Scientist: W91 catches the eye on this target: a tryptophan on a helix, with I92 and K93 right after it and L96 and N97 further along. Loop residues such as F100, D102 and P119 belong to the same site, so it offers greasy, charged and polar patches together. The target is TsaE, a bacterial protein that helps make a modified base found in tRNA. The binder is a minibinder of 83 residues.

Target: MKSGWTGAITTDVEETIKLGEQFADFIEKGDVFGFEGELASGKTTFIKGILKGLNFNKSVTSPTFTLVNEYDAKFPVIHIDCYREDELERWIKLGLNDYFSDENIVIIEWADKMQSLMPDNTFHVHFSHKSVNSREIILAAT

Starting binder: SKREELEKMLEEAKKDPEARREFLKYLLEYLKKEYKDPEERAELIKIVKNLQREHERQLKKGKRYNNYFTAAIQYIIKKIAEQ

Folding the sequences together gives this model.
């Protein structure tokens, strides 16, 4: 990804979506993102913003049960959710590694659950609650 | 043991790109000849072929991902040992 994006604190859903749209300007094809944070910490809302910034304006939901969603945005976006499935063997059998191509981007929710399978050059974004309506969304330094 | 032999090959394959290519070729032929259950054999072969494709992509990019490779090979070694 391009340099210069570090994160922000948002105070509502619309601000989180706008932050995701801004984040999309820093994305490069082949990027892999790990999104870590508690339930309702803004991960899927931020992803909606990213996809909007990549010219995808259809419904976006977390693939908690399907494990993987694919979106035809400006370039292919692979959306993975590790919430329900943390057995590495299942991800290996699904051929997870095939998604890490130079032609798409990969966004992984709950990425800490599959950390050992992720590329070394994965960018990590941390999501946390600051208050009922506020979220902190920060790019990890390393 | 076969497990021990494969684990030694894995350690060399983590360090050397040519060793990795040769190990993946060896493992593919071993699975075709020696792995008994046909459904599990097909699954393991798919995993090895995925690793072969990724290895060639990594060489083109001058990048190397050991995490996925190591986890996938350890799973295959486990399955071989259990049969």

Colleague: Nothing here has been tested at the bench; the poses, contacts and rankings are all predictions. Each step alters the binder only, and is compared with the template, the best design so far. A step that ranks better becomes the new template.

Scientist: The first step is Y65W/Y68N/Y75I. Y65 is in a loop, while Y68 and Y75 are on helix 4. What do the three tyrosines touch?

Colleague: That is unknown, because the starting design has no pose the model is sure of. The triple change ranks worse, so the start remains the template. The new side chains have no dependable pose either, so the contacts can't explain the drop or divide it among the three.

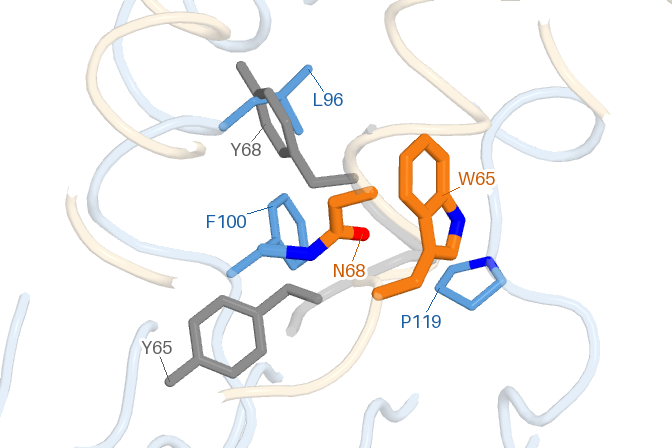
Y65W and Y68N, with the old binder laid onto the new pose, near the target's L96, F100 and P119. In every panel, a dashed line is a polar contact in that particular model; only those that persist from model to model count as bonds in the text.

Scientist: Now Y68F alone, on helix 4. It keeps the ring and removes the hydroxyl. The old contacts are still unknown.

Colleague: This one ranks better, and F68 enters the template. The model now settles on a pose, in which F68 rests against the target's I92, N97 and L117. A likely reason is that a fully nonpolar ring suits the greasy side chains of I92 and L117.

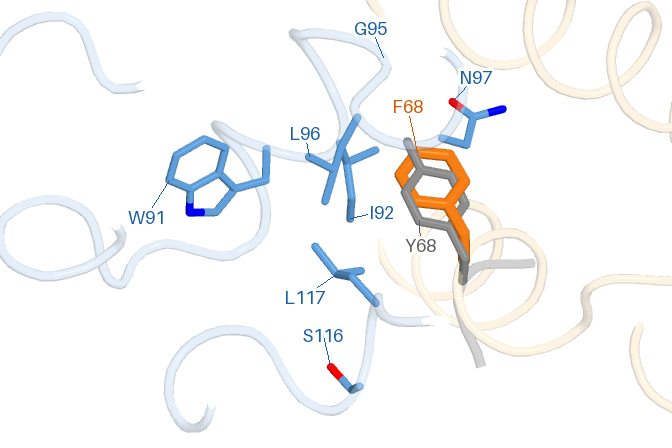
Y68F beside the target's W91, I92, G95, L96, N97, S116 and L117.

Scientist: Next is E43Y/N50R/A71P. On helix 3, E43 forms a salt bridge with the target's K93, and N50 hydrogen-bonds to N97 and D98. On helix 4, A71 makes only slight contact with I92, S116 and L117.

Colleague: The predicted effect is negative, and the template stays. No reliable contacts replace the old ones. Proline tends to disrupt a helix, which may matter at 71, but the loss of E43's charge or N50's amide could equally be to blame.

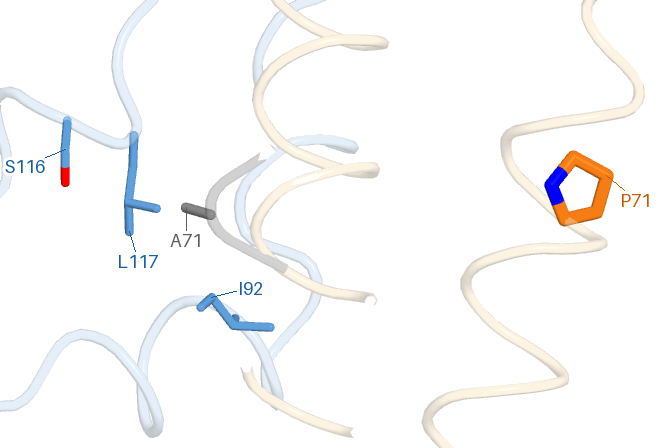
A71P, with the variant laid onto the earlier design's pose, near the target's I92, S116 and L117.

Scientist: K63R swaps one positive side chain for another. K63 is in the loop before helix 4 and has no lasting contact with the target.

Colleague: It ranks about level with the template, which is kept. R63 does gain a modelled salt bridge with the target's D102, a sensible pairing of opposite charges, yet that contact brings no clear gain by itself.

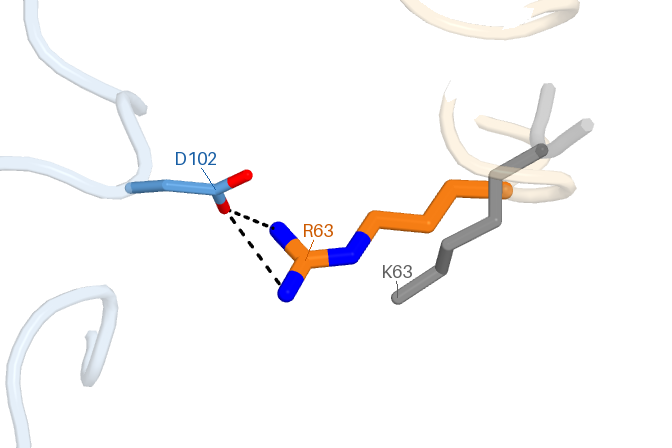
K63R near the target's D102.

Scientist: What about K61E, near the end of helix 3? K61 lies against D102 and forms a salt bridge with it.

Colleague: The variant is expected to be a weaker binder, so K61 stays. E61 has no settled contacts. The probable cost is the lost salt bridge, since in this template K61 is the residue that pairs with D102.

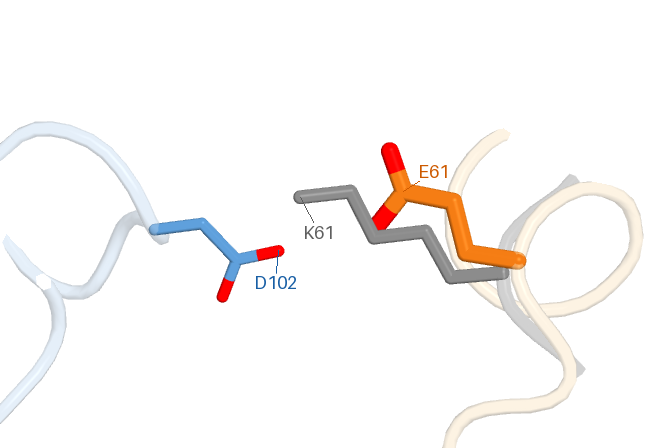
K61E near the target's D102.

Scientist: Then N50H/N67K/F68Y. N50 hydrogen-bonds to N97 and D98. N67, on helix 4, hydrogen-bonds to D120 and to the backbone of M118. F68 sits against I92, N97 and L117.

Colleague: It ranks far worse, and the template holds. The pose is no longer dependable. Three contacting residues change at once, so the large loss can't be pinned on any one of them.

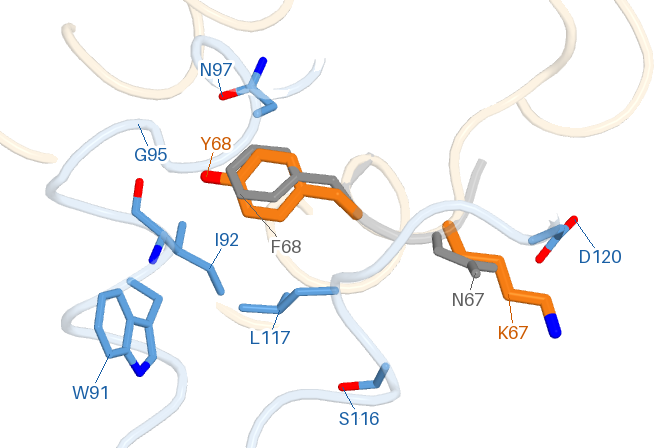
F68Y and N67K, with the variant laid onto the earlier design's pose, near the target's W91, I92, G95, N97, S116, L117 and D120.

Scientist: N67M tests that asparagine alone. Its hydrogen bonds to D120 and the M118 backbone are the ones at stake.

Colleague: The predicted effect is negative, and N67 remains. M67 has no contacts the model is sure of. Methionine can fill space, but its side chain is a poor substitute for an amide in hydrogen bonding, which probably explains the loss.

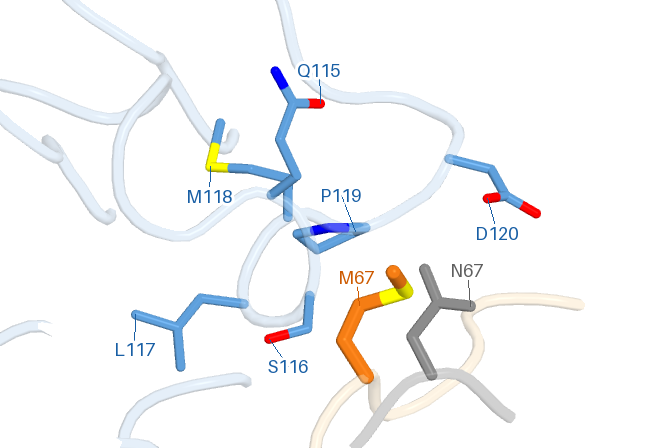
N67M near the target's Q115, S116, L117, M118, P119 and D120.

Scientist: E54L, on helix 3, trades an acid for a greasy side chain. E54 only grazes the target's N97.

Colleague: Even so, the variant ranks worse and is dropped. L54 has no trustworthy contacts. Leucine offers nothing polar to N97, a plausible reason, though so light a contact can't account for the result with any certainty.

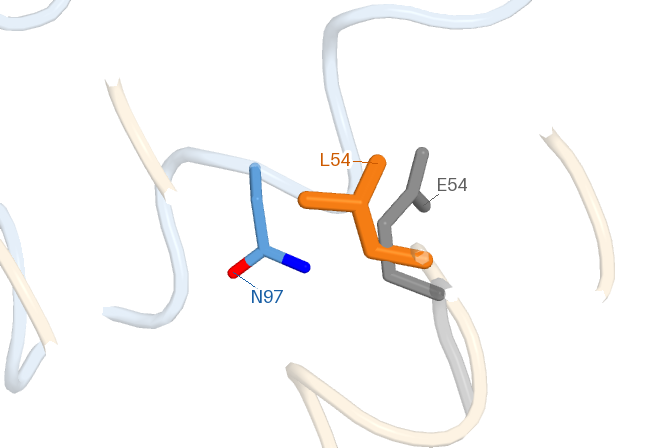
E54L near the target's N97.

Scientist: F68E/A71S makes two helix 4 positions more polar. F68 rests on I92, N97 and L117; A71 has slight contact with I92, S116 and L117.

Colleague: This pair is expected to be a much weaker binder, and the template is unchanged. Neither new residue has a settled contact. A charged glutamate is a poor match for I92 and L117, so F68E is the likelier culprit, but A71S isn't tested separately.

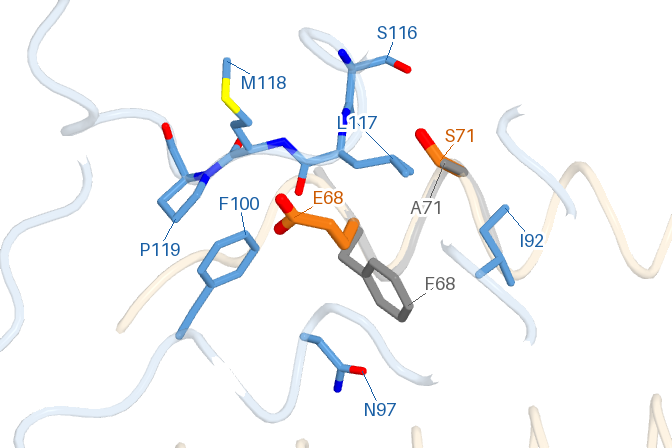
F68E and A71S, with the variant laid onto the earlier design's pose, near the target's I92, N97, F100, S116, L117, M118 and P119.

Scientist: E43Q/N50Y returns to helix 3. E43 has its salt bridge with K93, and N50 its hydrogen bonds to N97 and D98.

Colleague: It ranks worse, so both old residues stay. The new contacts are unresolved. Glutamine is close to glutamate in size but has no charge to pair with K93, which may contribute; the share due to N50Y is unknown.

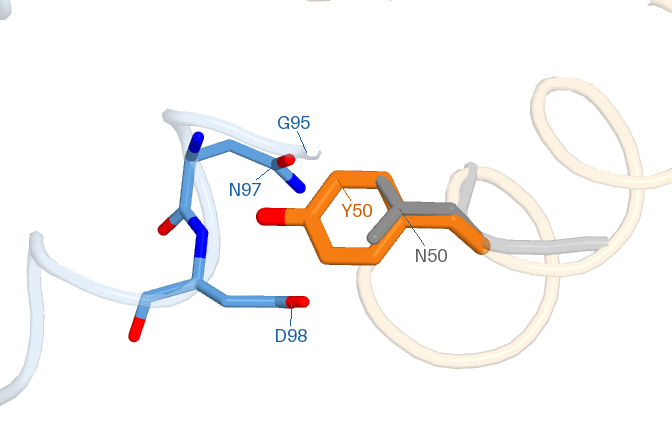
N50Y, with the variant laid onto the earlier design's pose, near the target's G95, N97 and D98.

Scientist: K63R/Y65R puts two arginines in the loop. K63 has no lasting contact, while Y65 lies against the target's F100 and P119.

Colleague: The predicted effect is positive, and both arginines join the template. R63 forms a salt bridge with D102. R65 still lies against P119 and adds a hydrogen bond to the backbone of F100. Since K63R alone ranks about level, the gain probably depends on Y65R, alone or together with R63.

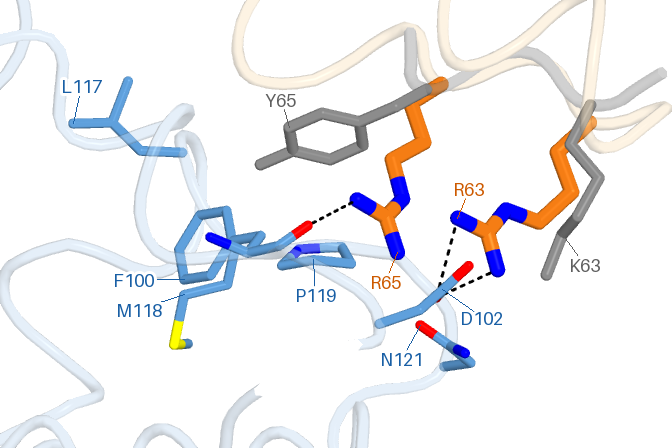
Y65R and K63R near the target's F100, D102, L117, M118, P119 and N121.

Scientist: E54Y/R57K, both on helix 3. E54 grazes N97, and R57 makes slight contact with N97 and D98.

Colleague: The pair ranks far worse and is rejected. No dependable contacts remain to compare. R57K keeps the positive charge, so the bulky, uncharged tyrosine at 54 is a reasonable suspect, but the two changes aren't separated.

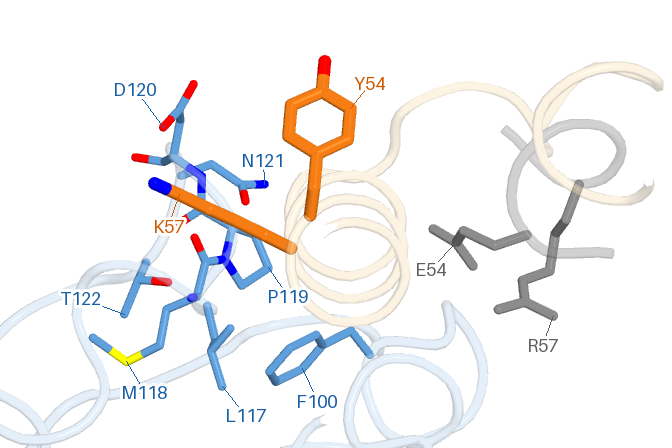
R57K and E54Y, with the variant laid onto the earlier design's pose, near the target's F100, L117, M118, P119, D120, N121 and T122.

Scientist: R65Y/Y75H undoes one of the new arginines and alters helix 4. R65 hydrogen-bonds to the F100 backbone and lies against P119. Y75 lies against E89 and K93, with a hydrogen bond to K93.

Colleague: A much weaker binder is expected, so R65 and Y75 stay. The new contacts are unclear. R65Y alone would recreate the K63R design, which ranks about level with the template of that time, so much of this large drop probably comes from Y75H.

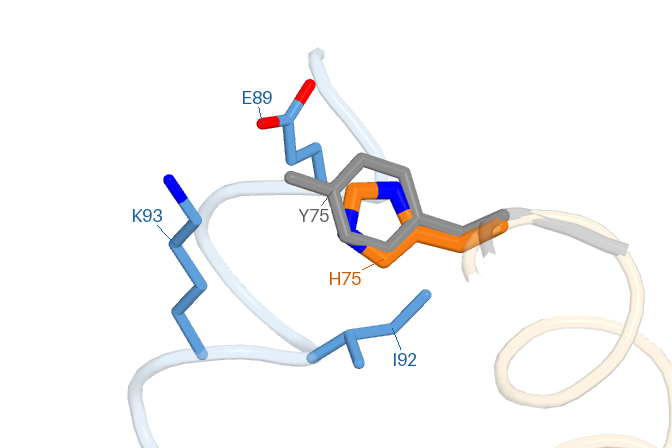
Y75H near the target's E89, I92 and K93.

Scientist: I47V/Y75S trims two side chains. I47, on helix 3, rests on I92; Y75 has the same contacts with E89 and K93 as before.

Colleague: It ranks far worse, and the template stands. Neither new residue has a settled contact. Serine loses the whole ring that covers K93, a larger change than isoleucine to valine, so Y75S may well cost more, though that remains a guess.

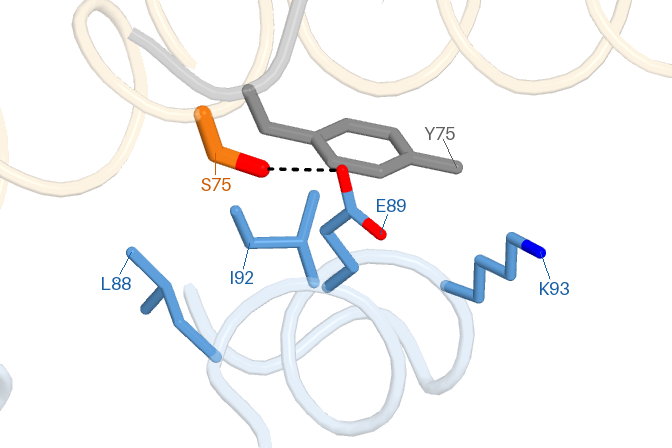
Y75S near the target's L88, E89, I92 and K93.

Scientist: N67S keeps a polar group but shortens the side chain. N67 now touches L117 as well as hydrogen-bonding to D120 and the M118 backbone.

Colleague: The predicted effect is negative, and N67 is retained. S67 has no reliable contacts. Serine can form hydrogen bonds, so its shorter reach is the likely problem.

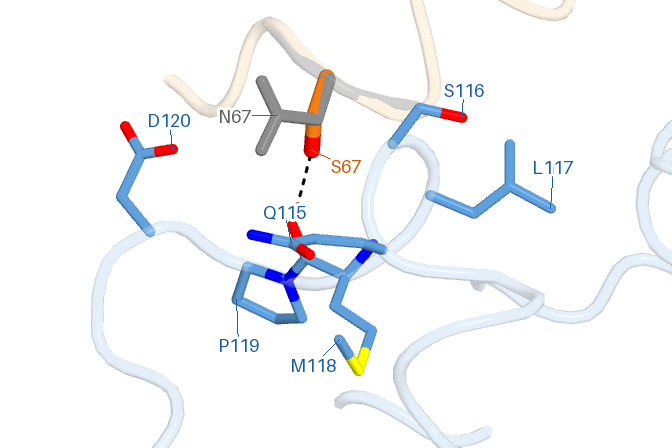
N67S near the target's Q115, S116, L117, M118, P119 and D120.

Scientist: E54D keeps the acid and shortens it. E54 still only grazes N97.

Colleague: It ranks better, and D54 enters the template. Yet D54 also just grazes N97, so the contacts don't explain the gain.

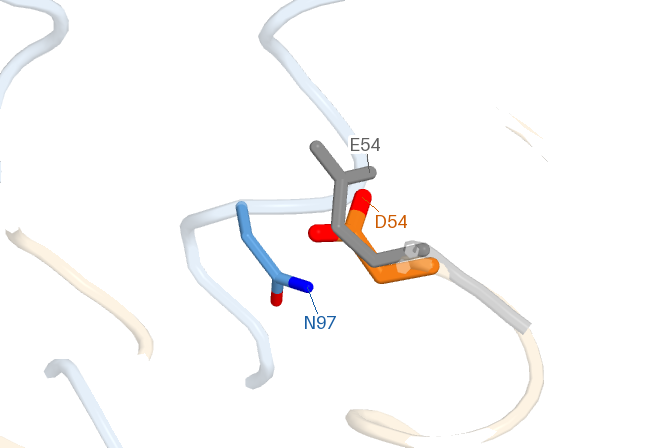
E54D near the target's N97.

Scientist: E43F/A72S is next. E43 lies against K93 and forms a salt bridge with it; A72, on helix 4, lightly touches I92.

Colleague: The pair ranks far worse, leaving the template as it was. No firm contacts replace the old ones. Phenylalanine can't form a salt bridge with K93, a likely part of the loss, but A72S may contribute too.

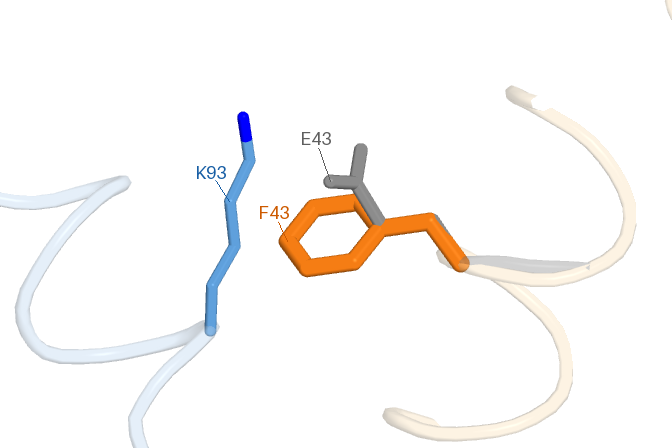
E43F, with the variant laid onto the earlier design's pose, near the target's K93.

Scientist: F68Y alone restores the original hydroxyl. F68 now sits against I92, L96, N97 and L117.

Colleague: This single change is expected to give a much weaker binder, so F68 stays. Oddly, Y68 keeps all four neighbors and gains a hydrogen bond to the backbone of I92. Elsewhere R53 gains a salt bridge with D98, while N67 loses its hydrogen bond to the M118 backbone. That loss may matter, but the contacts don't account for so large a drop.

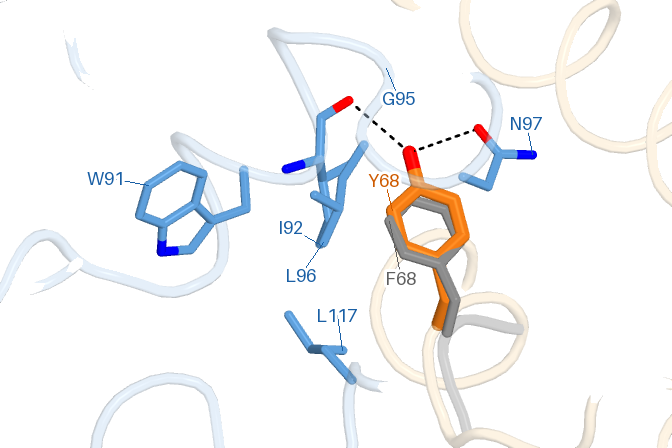
F68Y near the target's W91, I92, G95, L96, N97 and L117.

Scientist: E12K/Y35M/K61E brings the glutamate back to 61. E12, on helix 1, and Y35, in a loop, have no lasting contact with the target; K61 has its salt bridge with D102.

Colleague: The triple change ranks better and becomes the template. K12 and M35 still have no lasting contact. E61 lies against S101 and D102 and hydrogen-bonds to the D102 backbone, despite its like charge close by. D54 and R57 also gain hydrogen bonds to N97, R57's being to the backbone. R63 now pairs with D102, which may make K61 easier to give up, but K61E isn't isolated here.

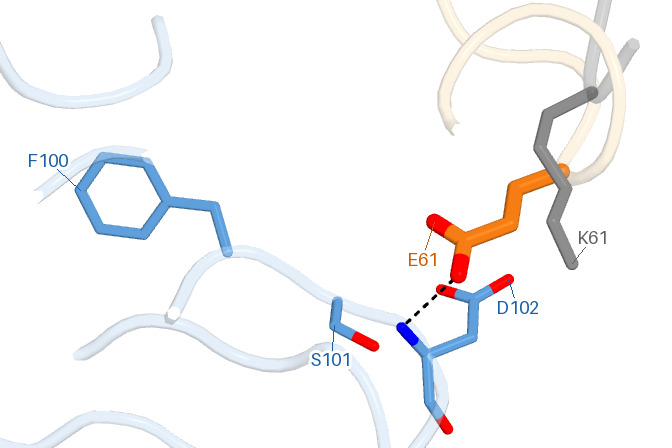
K61E near the target's F100, S101 and D102.

Scientist: So which design is best overall?

Colleague: That last one, which ranks far better than the start. It carries E12K, Y35M, E54D, K61E, K63R, Y65R and Y68F.

Final binder: SKREELEKMLEKAKKDPEARREFLKYLLEYLKKEMKDPEERAELIKIVKNLQRDHERQLKEGRRRNNFFTAAIQYIIKKIAEQ

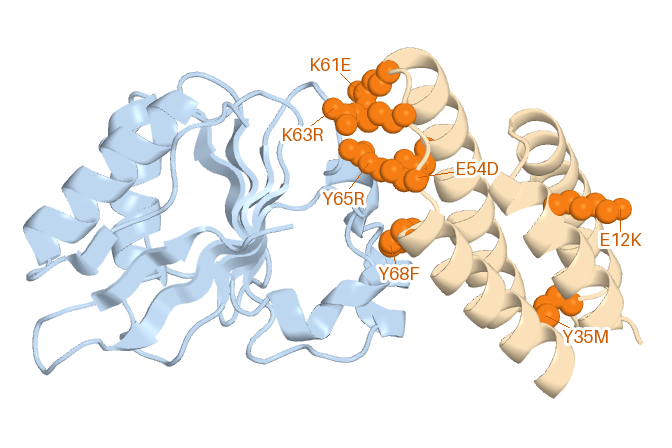
The whole final complex, with the target in pale blue, the binder in pale orange and the side chains that differ from the start as orange spheres.

Scientist: What does this target want from a binder?

Colleague: The predictions favor a nonpolar aromatic ring at 68, against the target's I92, L96, N97 and L117. Phenylalanine is the clear choice, and tyrosine alone costs a lot. They also favor asparagine at 67, for D120 and the M118 backbone; methionine and serine both rank worse.

At 54 a short acid beside N97 is preferred, and leucine is not. In the loop, arginine at 65 looks useful for the F100 backbone and P119, with arginine at 63 pairing with D102.

Other positions carry more doubt, because their changes are tested only in company. It seems wise to keep E43 for K93, N50 for N97 and D98, I47 for I92, and Y75 for E89 and K93. Position 61 depends on its surroundings: glutamate ranks worse alone in an early template, but better later alongside two other changes.

What to avoid is charge in the greasy patch around I92 and L117, and the loss of polar partners for N97, D120 and K93.